User: My target is a SnoaL-like domain-containing protein from Actinomycetes: MTQASHKPDETAVSAALFAEIQQFYGRHMRAMDECRVEDWTGDFMHDAVFATNARPEPQHGRAEIAQNAEAAARQLQEKGILRRHCVTTLELQQATGLTLLAKTYALITKTVVGARSELEFVCTCEDVLVQHEGRWFIRHRQVYRDDLPKV

The starting binder is an antibody Fv: VH: QVQLVQSGAEVKKPGASVKVSCKASGYTFDTLVINWVRQATGQGLEWMGGMISNFDVAGYAQKFQGRVTMTTNTAISTAYMELSSLRSEDTAVYYCVRFATPSDSGGTGTVNEPWGQGTLVTVSS VL: QSVLTQPPSASGTPGQRVTISCSGSSSNIGVGYVSWYQQLPGTAPKLLIYSNNKRPSGVPDRFSGSKSGTSASLAIGGLQSEDEADYYCAAEDDSPNISYVFGGGTRLTVL

The predicted pose of the binder on its target:
């Protein structure tokens, strides 16, 4: 059984919108990997929530998210660590006319200059994306690191 | 076909809280955005808030911020709306509604369908 | 006061065409899609128009919708006595949270 036909999923998004969100994630994660924390933070709504099983409490608001991202970037620089966030396996669902649900895997690599690159973390990511003034923003991000308990 | 069945009518005193349940059947609760809309007798529709059930993420209308909480229990496909510090002007029919993308081809935008049957909440001393 | 503005009432006689207006802003009708709901007395609202101008199955083609800029319109042609109801426009608002706005409603009387 190599192929089956099926009716389109009623929550599926267009190919054009899928490519648009792929581009969003590419720019978003490149900003983080290049230590452009202000650009990366600018992709969050002002009152966005960022939750992860690597923290006991969610981060509330763009300001707290930015502060923590700056601290994390500084720590990686002090350790001489290069990270790449390879966001892949994008699944999109249209939740409302202005809201998308995005599920991805994040393959996070670690490299110290002069050494072999390693796969450091595998994460699942669940984002609520909202359209505001013609741009996409992260309203809510939930990340699960596979190496940690979910709760 | 999604169907929304709400809990029964309630009578409350001022200052109390009410929690209305909304059970979904006919599948895909994990992608449902549930809205709560109320309507006082002879008045228009008033959006209270909405919730993305599978992400446990809620947004509330400014008028209700601080008094309303929307939650879900995905194991039993049930959404809840709790309104606290009730006043007589909170007397209304409360509807849960699916906030969805239209299912027929080429449709875009957002619709509220289906609606629950409504729950009358009466606040009186 | 509702975010979307509708006339509070409208009237017509059987066979006539009636138009109900809905005025919004660049943050709702201007960026989003308009839907219309019909509410008969004692019932929950029913979806009448979605995606500005589309009808769900079962809605007669004498109901039509349109959108221009930040305004929308519902037209009811060939008016019938059973069209006597309240009509609401609605749209998603592009504020930071999930947000939805209704018009104040139009009570249509069939004379």
């Amino acid at each position: 059984m190599t192929q089956a036909s099926h009716k389109p999923d009623e929550t599926a998004v267009s190919a054009a919108l899928f490519a648009e969100i792929q581009q969003f994630y590419g720019r978003h994660m490149r900003a983080m990997d290049e230590c452009r924390v202000e650009d990366w933070t600018g992709d969050f709504m002002h009152d966005a929530v960022f939750a992860t099983n690597a923290r006991p409490e969610p981060q509330h608001g763009r300001a707290e998210i930015a502060q923590n991202a700056e601290a994390a970037a500084r720590q990686l620089q002090e350790k001489g660590i290069l990270r790449r966030h390879c966001v892949t396996t994008l699944e999109l669902q249209q939740a409302t006319g202005l809201t998308l649900l995005a599920k991805t895997y994040a393959l996070i690599t670690k490299t110290v200059v002069g050494a072999r690159s390693e796969l450091e973390f595998v994460c699942t990511c669940e984002d609520v994306l909202v359209q505001h003034e013609g741009r996409w923003f992260i309203r809510h991000r939930q990340v699960y690191r596979d190496d940690l308990p979910k709760v | 076909q999604v169907q929304l069945v709400q809990s029964g009518a309630e009578v409350k005193k001022p200052g109390a809280s009410v929690k209305v349940s909304c059970k979904a059947s006919g599948y895909t609760f994990d992608t449902l955005v549930i809205n709560w809309v109320r309507q006082a007798t002879g008045q228009g529709l008033e959006w209270m808030g909405g919730m993305i059930s599978n992400f446990d993420v809620a947004g509330y209308a400014q008028k209700f911020q601080g008094r309303v909480t929307m939650t879900t229990n995905t194991a039993i496909s049930t959404a809840y709306m709790e309104l606290s510090s009730l006043r007589s002007e909170d007397t209304a029919v409360y509807y849960c509604v699916r906030f969805a993308t239209p299912s027929d081809s080429g449709g875009t935008g957002t619709v509220n369908e289906p609606w629950g049957q409504g729950t009358l909440v009466t606040v009186s001393s | 006061q509702s975010v979307l503005t509708q006339p509070p009432s409208a009237s017509g006689t059987p066979g006539q065409r009636v138009t109900i207006s809905c005025s919004g802003s660049s943050s709702n009708i201007g960026v989003g899609y308009v839907s219309w709901y019909q509410q008969l007395p004692g019932t929950a609202p029913k979806l009448l128009i979605y995606s500005n101008n589309k009808r769900p199955s079962g809605v007669p083609d004498r109901f039509s919708g349109s959108k221009s800029g930040t305004s929308a319109s519902l037209a009811i042609g060939g008016l019938q006595s059973e069209d006597e109801a309240d009509y609401y426009c609605a749209a998603e608002d592009d504020s930071p949270n999930i947000s939805y706005v209704f018009g104040g409603g139009t009570r249509l009387t069939v004379l």

Where does it sit?

Advisor: On a stretch of the target's strands and the adjoining loops. Every structure and binding verdict here comes from computation, not experiment. HC and LC mark the binder's heavy and light chains, each numbered sequentially.

HC Ile52 and HC Phe55 cover target Leu101 and Val128, a nonpolar patch on the strands. HC Phe99 and HC Thr110 rest against target Thr96. LC Glu92 hydrogen-bonds to that threonine and to the backbone of target Gly97 and Leu98, while LC Asp94 meets target His132 and Glu133. Each mutant is compared with the baseline, meaning the best design so far.

User: True or false: HC T31L with LC E92H makes a weaker binder.

Advisor: True, it is predicted to be far weaker. HC Thr31, in CDR-H1, only grazes target Gln93, whereas LC Glu92, in CDR-L3, grips the target's Thr96 to Leu98 turn. The mutant has no reliable placement, so its contacts are unknown. Losing glutamate's hydrogen bonds seems the likelier cause, but this pair cannot separate the edits.

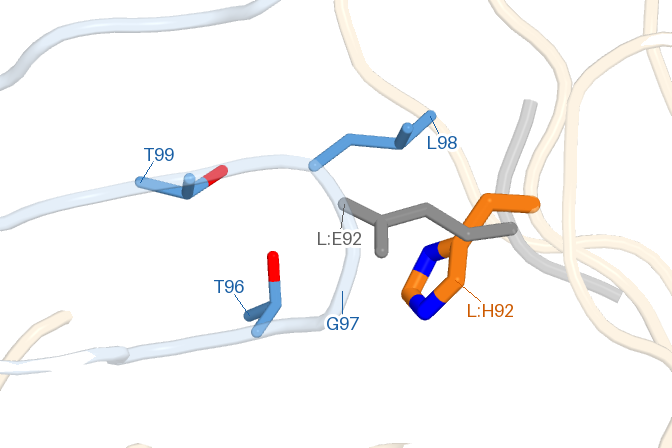
LC E92H is overlaid on the earlier pose, with the old side chain gray, the new one orange, and target Thr96, Gly97, Leu98 and Thr99 blue. Only one of the repeated predictions is pictured each time, with dashes for its possible hydrogen bonds; only those that persist from model to model count as bonds in the text.

User: With HC I52Q and LC D94E, is binding tightened or loosened?

Advisor: Greatly loosened, by the look of the prediction. HC Ile52, in CDR-H2, lies on target Leu101 and Val128. LC Asp94, in CDR-L3, hydrogen-bonds through its backbone to target His132 and also bonds to the backbone of target Glu133. No dependable pose emerges. Glutamine puts a polar amide on a greasy patch and glutamate lengthens the acid's reach, so either could be responsible.

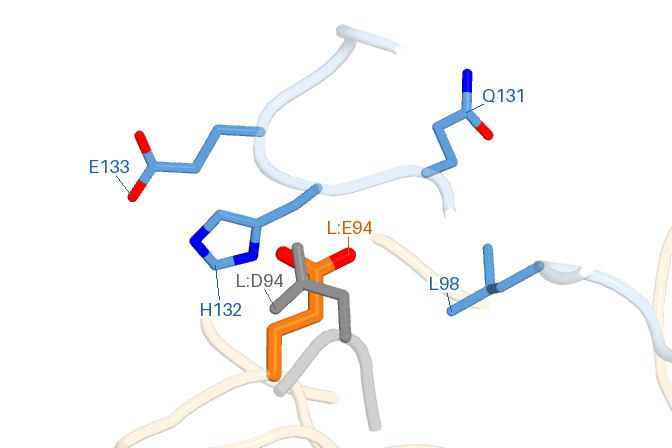
LC D94E is overlaid on the earlier pose beside target Gln131, His132 and Glu133.

User: Rate HC F55Y with LC G32S: helps, hurts, or neutral?

Advisor: It helps predicted binding, and both edits enter the baseline. HC Phe55, in CDR-H2, leans on target Leu101, Val128 and Glu126. Tyrosine keeps the nonpolar contacts and hydrogen-bonds to Glu126, as suits a hydroxyl-tipped ring on a hydrophobic patch with an acidic rim. LC position 32, in CDR-L1, has no lasting contact before or after. That points to tyrosine, without isolating it.

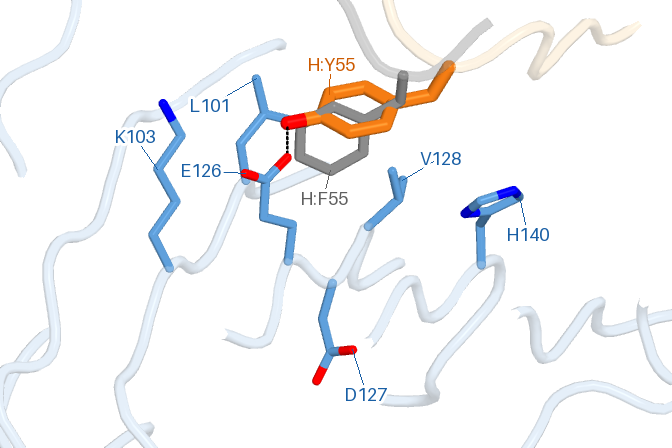
HC F55Y is shown among target Leu101, Lys103, Glu126, Val128 and His140.

User: If HC S103Y and LC D94T were made, would you call the result stronger or weaker?

Advisor: Much weaker, as modelled. HC Ser103, in CDR-H3, skims target Asp9 and Glu10, and LC Asp94 bonds to target His132 and Glu133. The mutant cannot be placed with any certainty. A bulky tyrosine might not fit, or a branched threonine might distort CDR-L3.

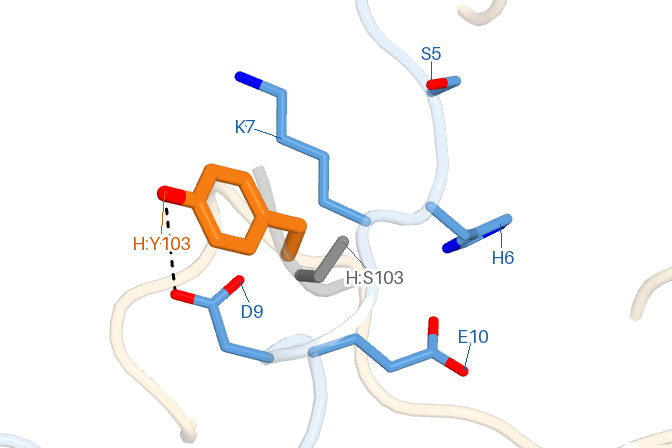
HC S103Y is shown near target Lys7, Asp9 and Glu10.

User: True or false: LC E92R alone weakens binding.

Advisor: True, the computed loss is large. Glutamate accepts hydrogen bonds from target Thr96 and the backbone of Gly97 and Leu98. Arginine is longer, positive and a donor, so it probably cannot serve the same turn, and no convincing complex results.

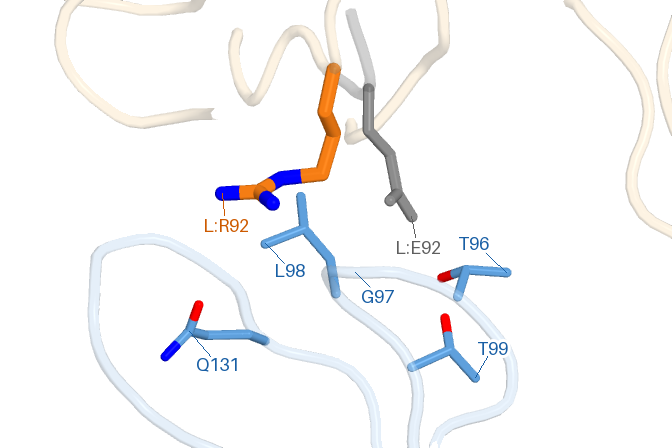
LC E92R is overlaid on the earlier pose by target Thr96, Gly97, Leu98 and Gln131.

User: Does LC E92S tighten or loosen binding?

Advisor: It is expected to loosen it sharply. Again there is no trustworthy pose. Serine is small and can hydrogen-bond, but it likely falls short of the target turn that glutamate reaches. Excess bulk or positive charge therefore cannot be the whole story at this position.

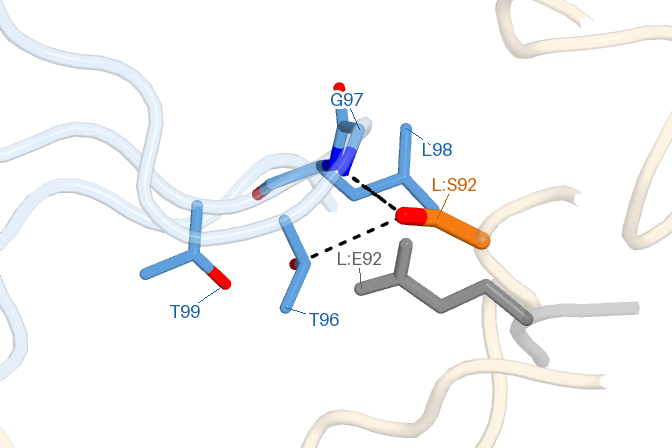
LC E92S is shown with target Thr96, Gly97, Leu98 and Thr99.

User: How would you rate HC I52T?

Advisor: It hurts predicted binding badly. In the baseline, isoleucine presses against target Leu101, while the threonine mutant finds no well-defined position. Threonine keeps the branching but is smaller and carries a hydroxyl. Together with the glutamine mutant, this suggests a need for nonpolar bulk here.

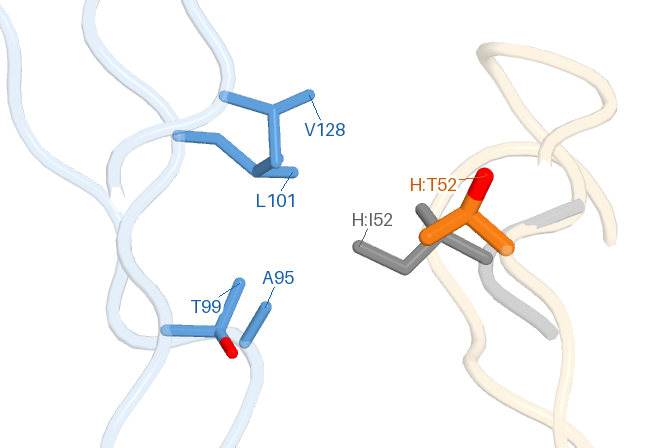
HC I52T is overlaid on the earlier pose near target Ala95, Leu101 and Val128.

User: Would HC F99T with LC D94S give a stronger or weaker binder?

Advisor: Neither; predicted binding is comparable, and the baseline stays. HC position 99, in CDR-H3, still touches target Thr96 as threonine, so the ring appears dispensable. LC Ser94 keeps the backbone bond to target His132 but drops the one to Glu133. HC Tyr55 also loses its bond to target Glu126, and HC Thr110 its contact with target Thr96. The contacts do not explain why these losses cost so little.

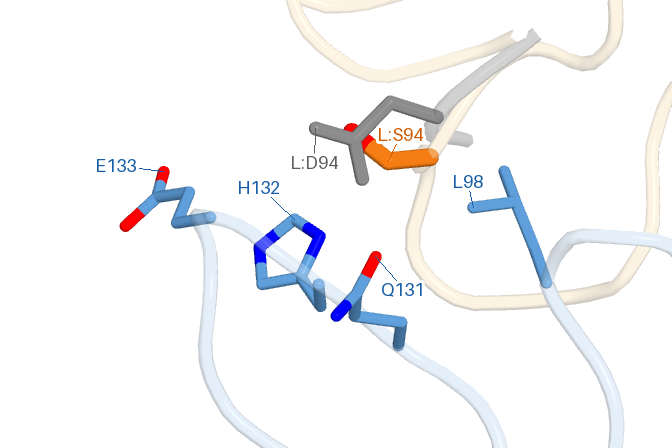
LC D94S is shown beside target Gln131, His132 and Glu133.

User: True or false: LC E92G with LC N97L makes a weaker binder.

Advisor: True, far weaker in the prediction. LC Asn97, in CDR-L3, only brushes target Asp47 and Arg139, while glycine removes the whole side chain that holds the target's Thr96 to Leu98 turn. No credible pose remains. Given the single edits at LC position 92, glycine could account for this, though leucine may contribute.

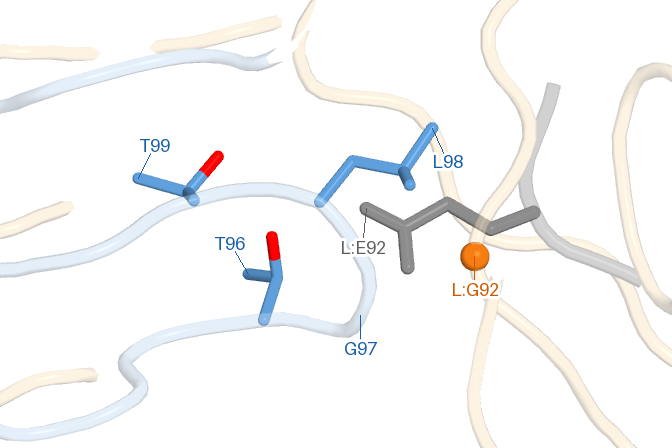
LC E92G is shown facing target Thr96, Gly97 and Leu98.

User: With LC S95T, is binding tightened or loosened?

Advisor: Seemingly neither, as computed, so the edit is not kept. Both side chains at this CDR-L3 position only glance off target His132. Neighboring LC Pro96 gains a contact with target Met45, without evident benefit. There seems to be room for an extra methyl group, but little use for it.

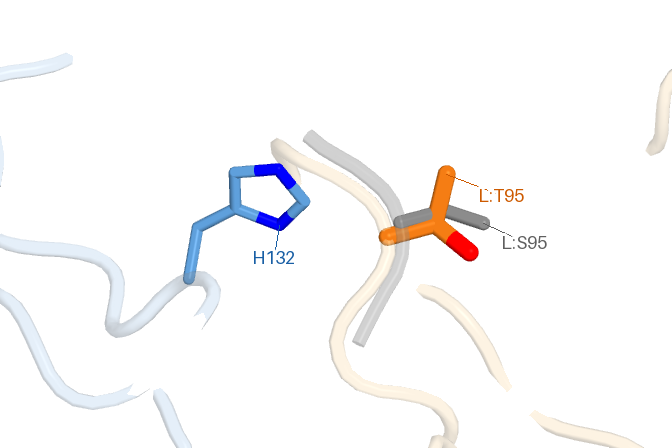
LC S95T is shown next to target His132.

User: Rate HC T31N with HC T110H: helps, hurts, or neutral?

Advisor: Neutral in the prediction, leaving the baseline unchanged. HC Asn31 retains threonine's contact with target Leu101 and adds a hydrogen bond to target Gln93. HC His110, in CDR-H3, lies against target Thr96 and Gly97 as threonine does, and now bonds to their backbone. Polar groups must shed water to make such bonds, which may cancel the gain.

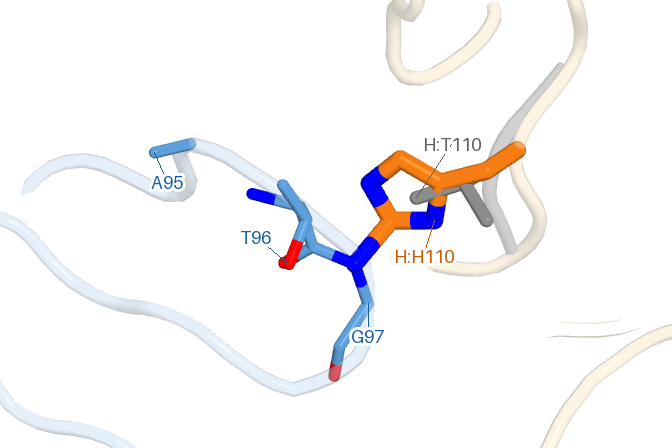
HC T110H is shown with target Ala95, Thr96 and Gly97.

User: If HC G106V and LC I98T were made, would binding be stronger or weaker?

Advisor: It is predicted to be much weaker. HC Gly106, in CDR-H3, hardly reaches target Ala12, and LC Ile98, in CDR-L3, hardly reaches target Thr99. Such faint contacts do not explain why the mutant lacks a reliable pose. Loop shape might, since glycine allows bends that valine resists and isoleucine could support the antibody's own packing.

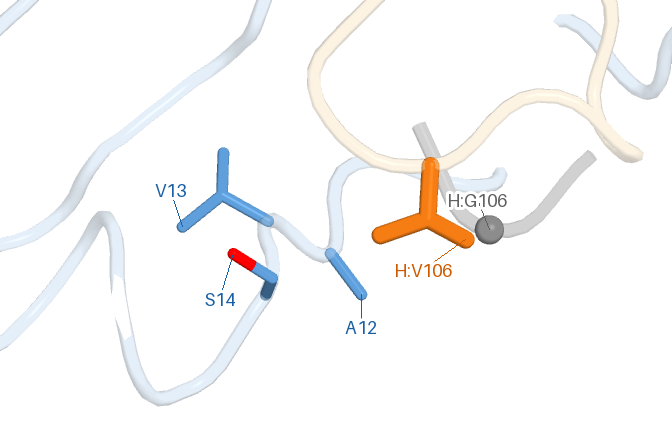
HC G106V is shown near target Ala12, Val13 and Ser14.

User: True or false: LC D94N weakens binding.

Advisor: True, and the predicted drop is large. Aspartate bonds to target His132 and Glu133, yet the similarly shaped asparagine leaves no dependable placement. Lost charge is a tempting explanation, but uncharged serine is tolerated alongside HC F99T. Local hydrogen-bond geometry may matter more, though the contacts leave that unresolved.

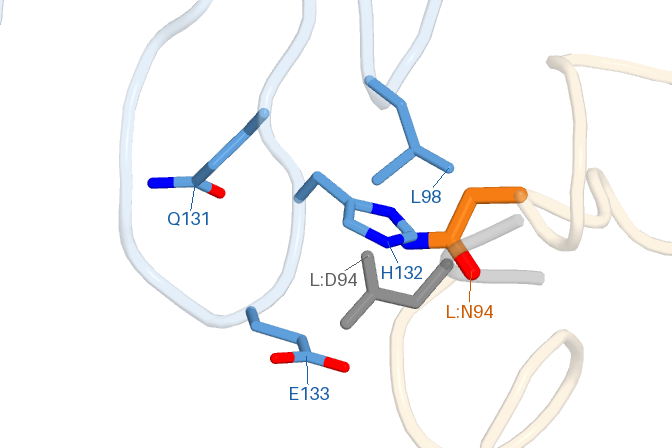
LC D94N is overlaid on the earlier pose beside target Leu98, His132 and Glu133.

User: With HC T110D, is binding tightened or loosened?

Advisor: Greatly tightened, by the look of the prediction, and this becomes the baseline. Threonine rests on target Thr96 and Gly97, whereas aspartate has no persistent target contact. The binder shifts: in CDR-H3, HC Thr101 now meets target Thr96, HC Pro102 settles on target Gln94 and Gly97, and HC Phe99 leaves Thr96. The edit seems to act indirectly, perhaps by favoring a loop arrangement that fits better.

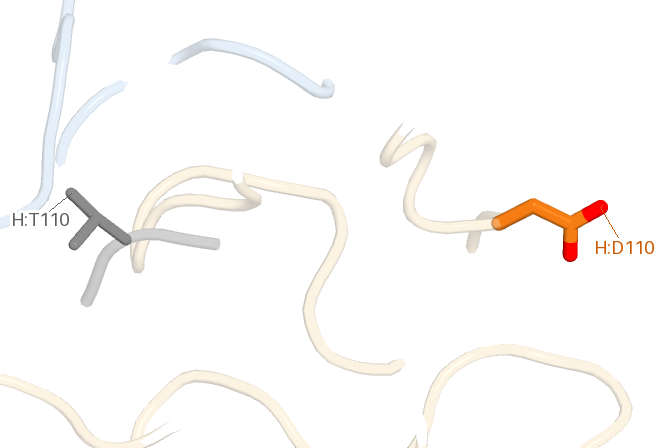
HC T110D is shown with the old binder overlaid on the new pose and no target residue near enough to draw.

User: How would you rate HC Y55F with LC V31I?

Advisor: It hurts modelled binding, so neither edit is kept. HC Phe55 touches target Leu101, Glu126, Asp127 and Val128 but cannot make tyrosine's hydrogen bond to Glu126. LC position 31, in CDR-L1, just grazes target Leu98 either way. This again suggests that the hydroxyl matters, although both comparisons include a second edit.

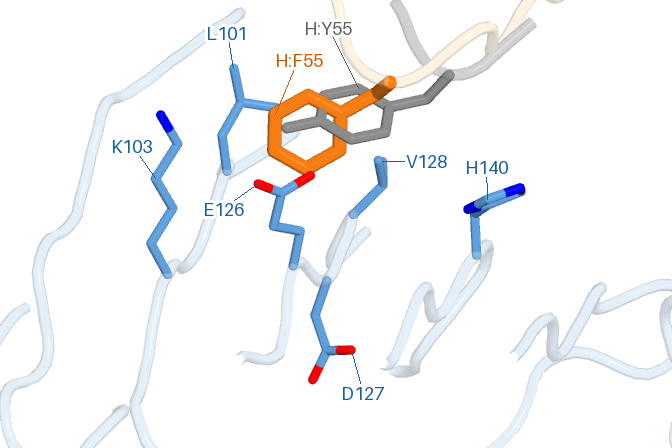
HC Y55F is shown among target Leu101, Glu126, Asp127 and Val128.

User: Would HC G106D give a stronger or weaker binder?

Advisor: Neither; expected binding is about the same, and the baseline stands. Neither glycine nor aspartate stays in contact with the target. Glycine is thus not essential in this background, so the earlier loss with valine could reflect its branching, the earlier pose or the accompanying LC I98T.

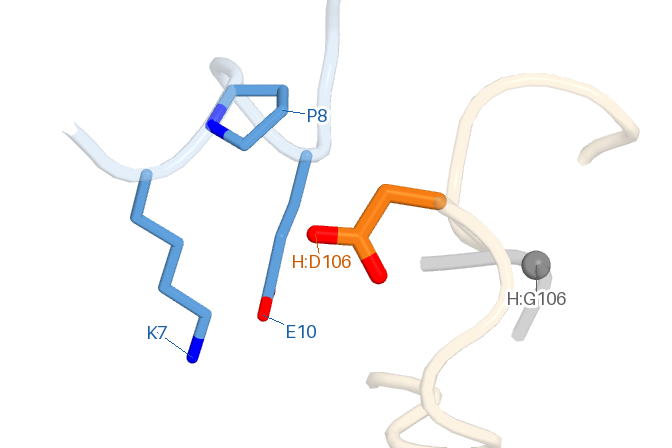
HC G106D is shown near target Lys7, Pro8 and Glu10, with the old binder overlaid on the new pose.

User: Which design comes out best overall?

Advisor: The one carrying HC F55Y, HC T110D and LC G32S. It is predicted to bind far better than the start, though its modelled interface is only moderately certain.

Its sequence is: VH: QVQLVQSGAEVKKPGASVKVSCKASGYTFDTLVINWVRQATGQGLEWMGGMISNYDVAGYAQKFQGRVTMTTNTAISTAYMELSSLRSEDTAVYYCVRFATPSDSGGTGDVNEPWGQGTLVTVSS VL: QSVLTQPPSASGTPGQRVTISCSGSSSNIGVSYVSWYQQLPGTAPKLLIYSNNKRPSGVPDRFSGSKSGTSASLAIGGLQSEDEADYYCAAEDDSPNISYVFGGGTRLTVL

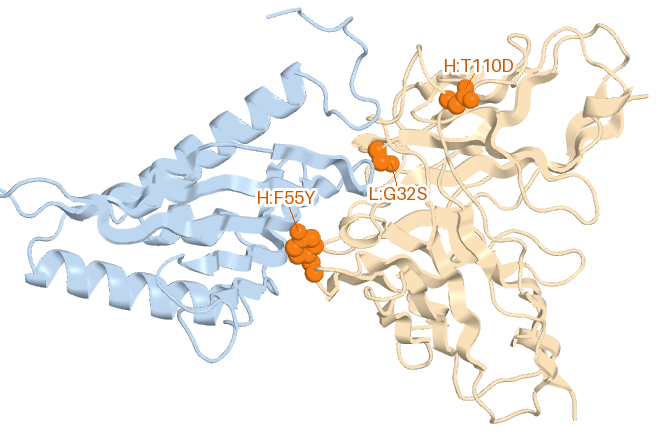
The whole final complex is shown with the target pale blue, the binder pale orange and the side chains that differ from the start as orange spheres.

User: What does this target want from a binder?

Advisor: The predictions most clearly favor glutamate at LC position 92, a long hydrogen-bond acceptor for the target's Thr96 to Leu98 turn. Around target Leu101 and Val128, they favor nonpolar HC Ile52 and aromatic HC Tyr55, whose hydroxyl reaches target Glu126. LC Asp94 suits target His132 and Glu133, with serine tolerated in one pairing. They also favor HC Asp110, apparently for how CDR-H3 then sits on target Gln94, Thr96 and Gly97. LC Ser32 ends up against target Leu98, but its own contribution is untested.

They argue against replacing LC Glu92, making HC position 52 polar, or putting asparagine at LC position 94, where glutamate and threonine are also suspect. Extra hydrogen bonds alone do not guarantee better predicted binding, so judge an edit by how the whole interface responds.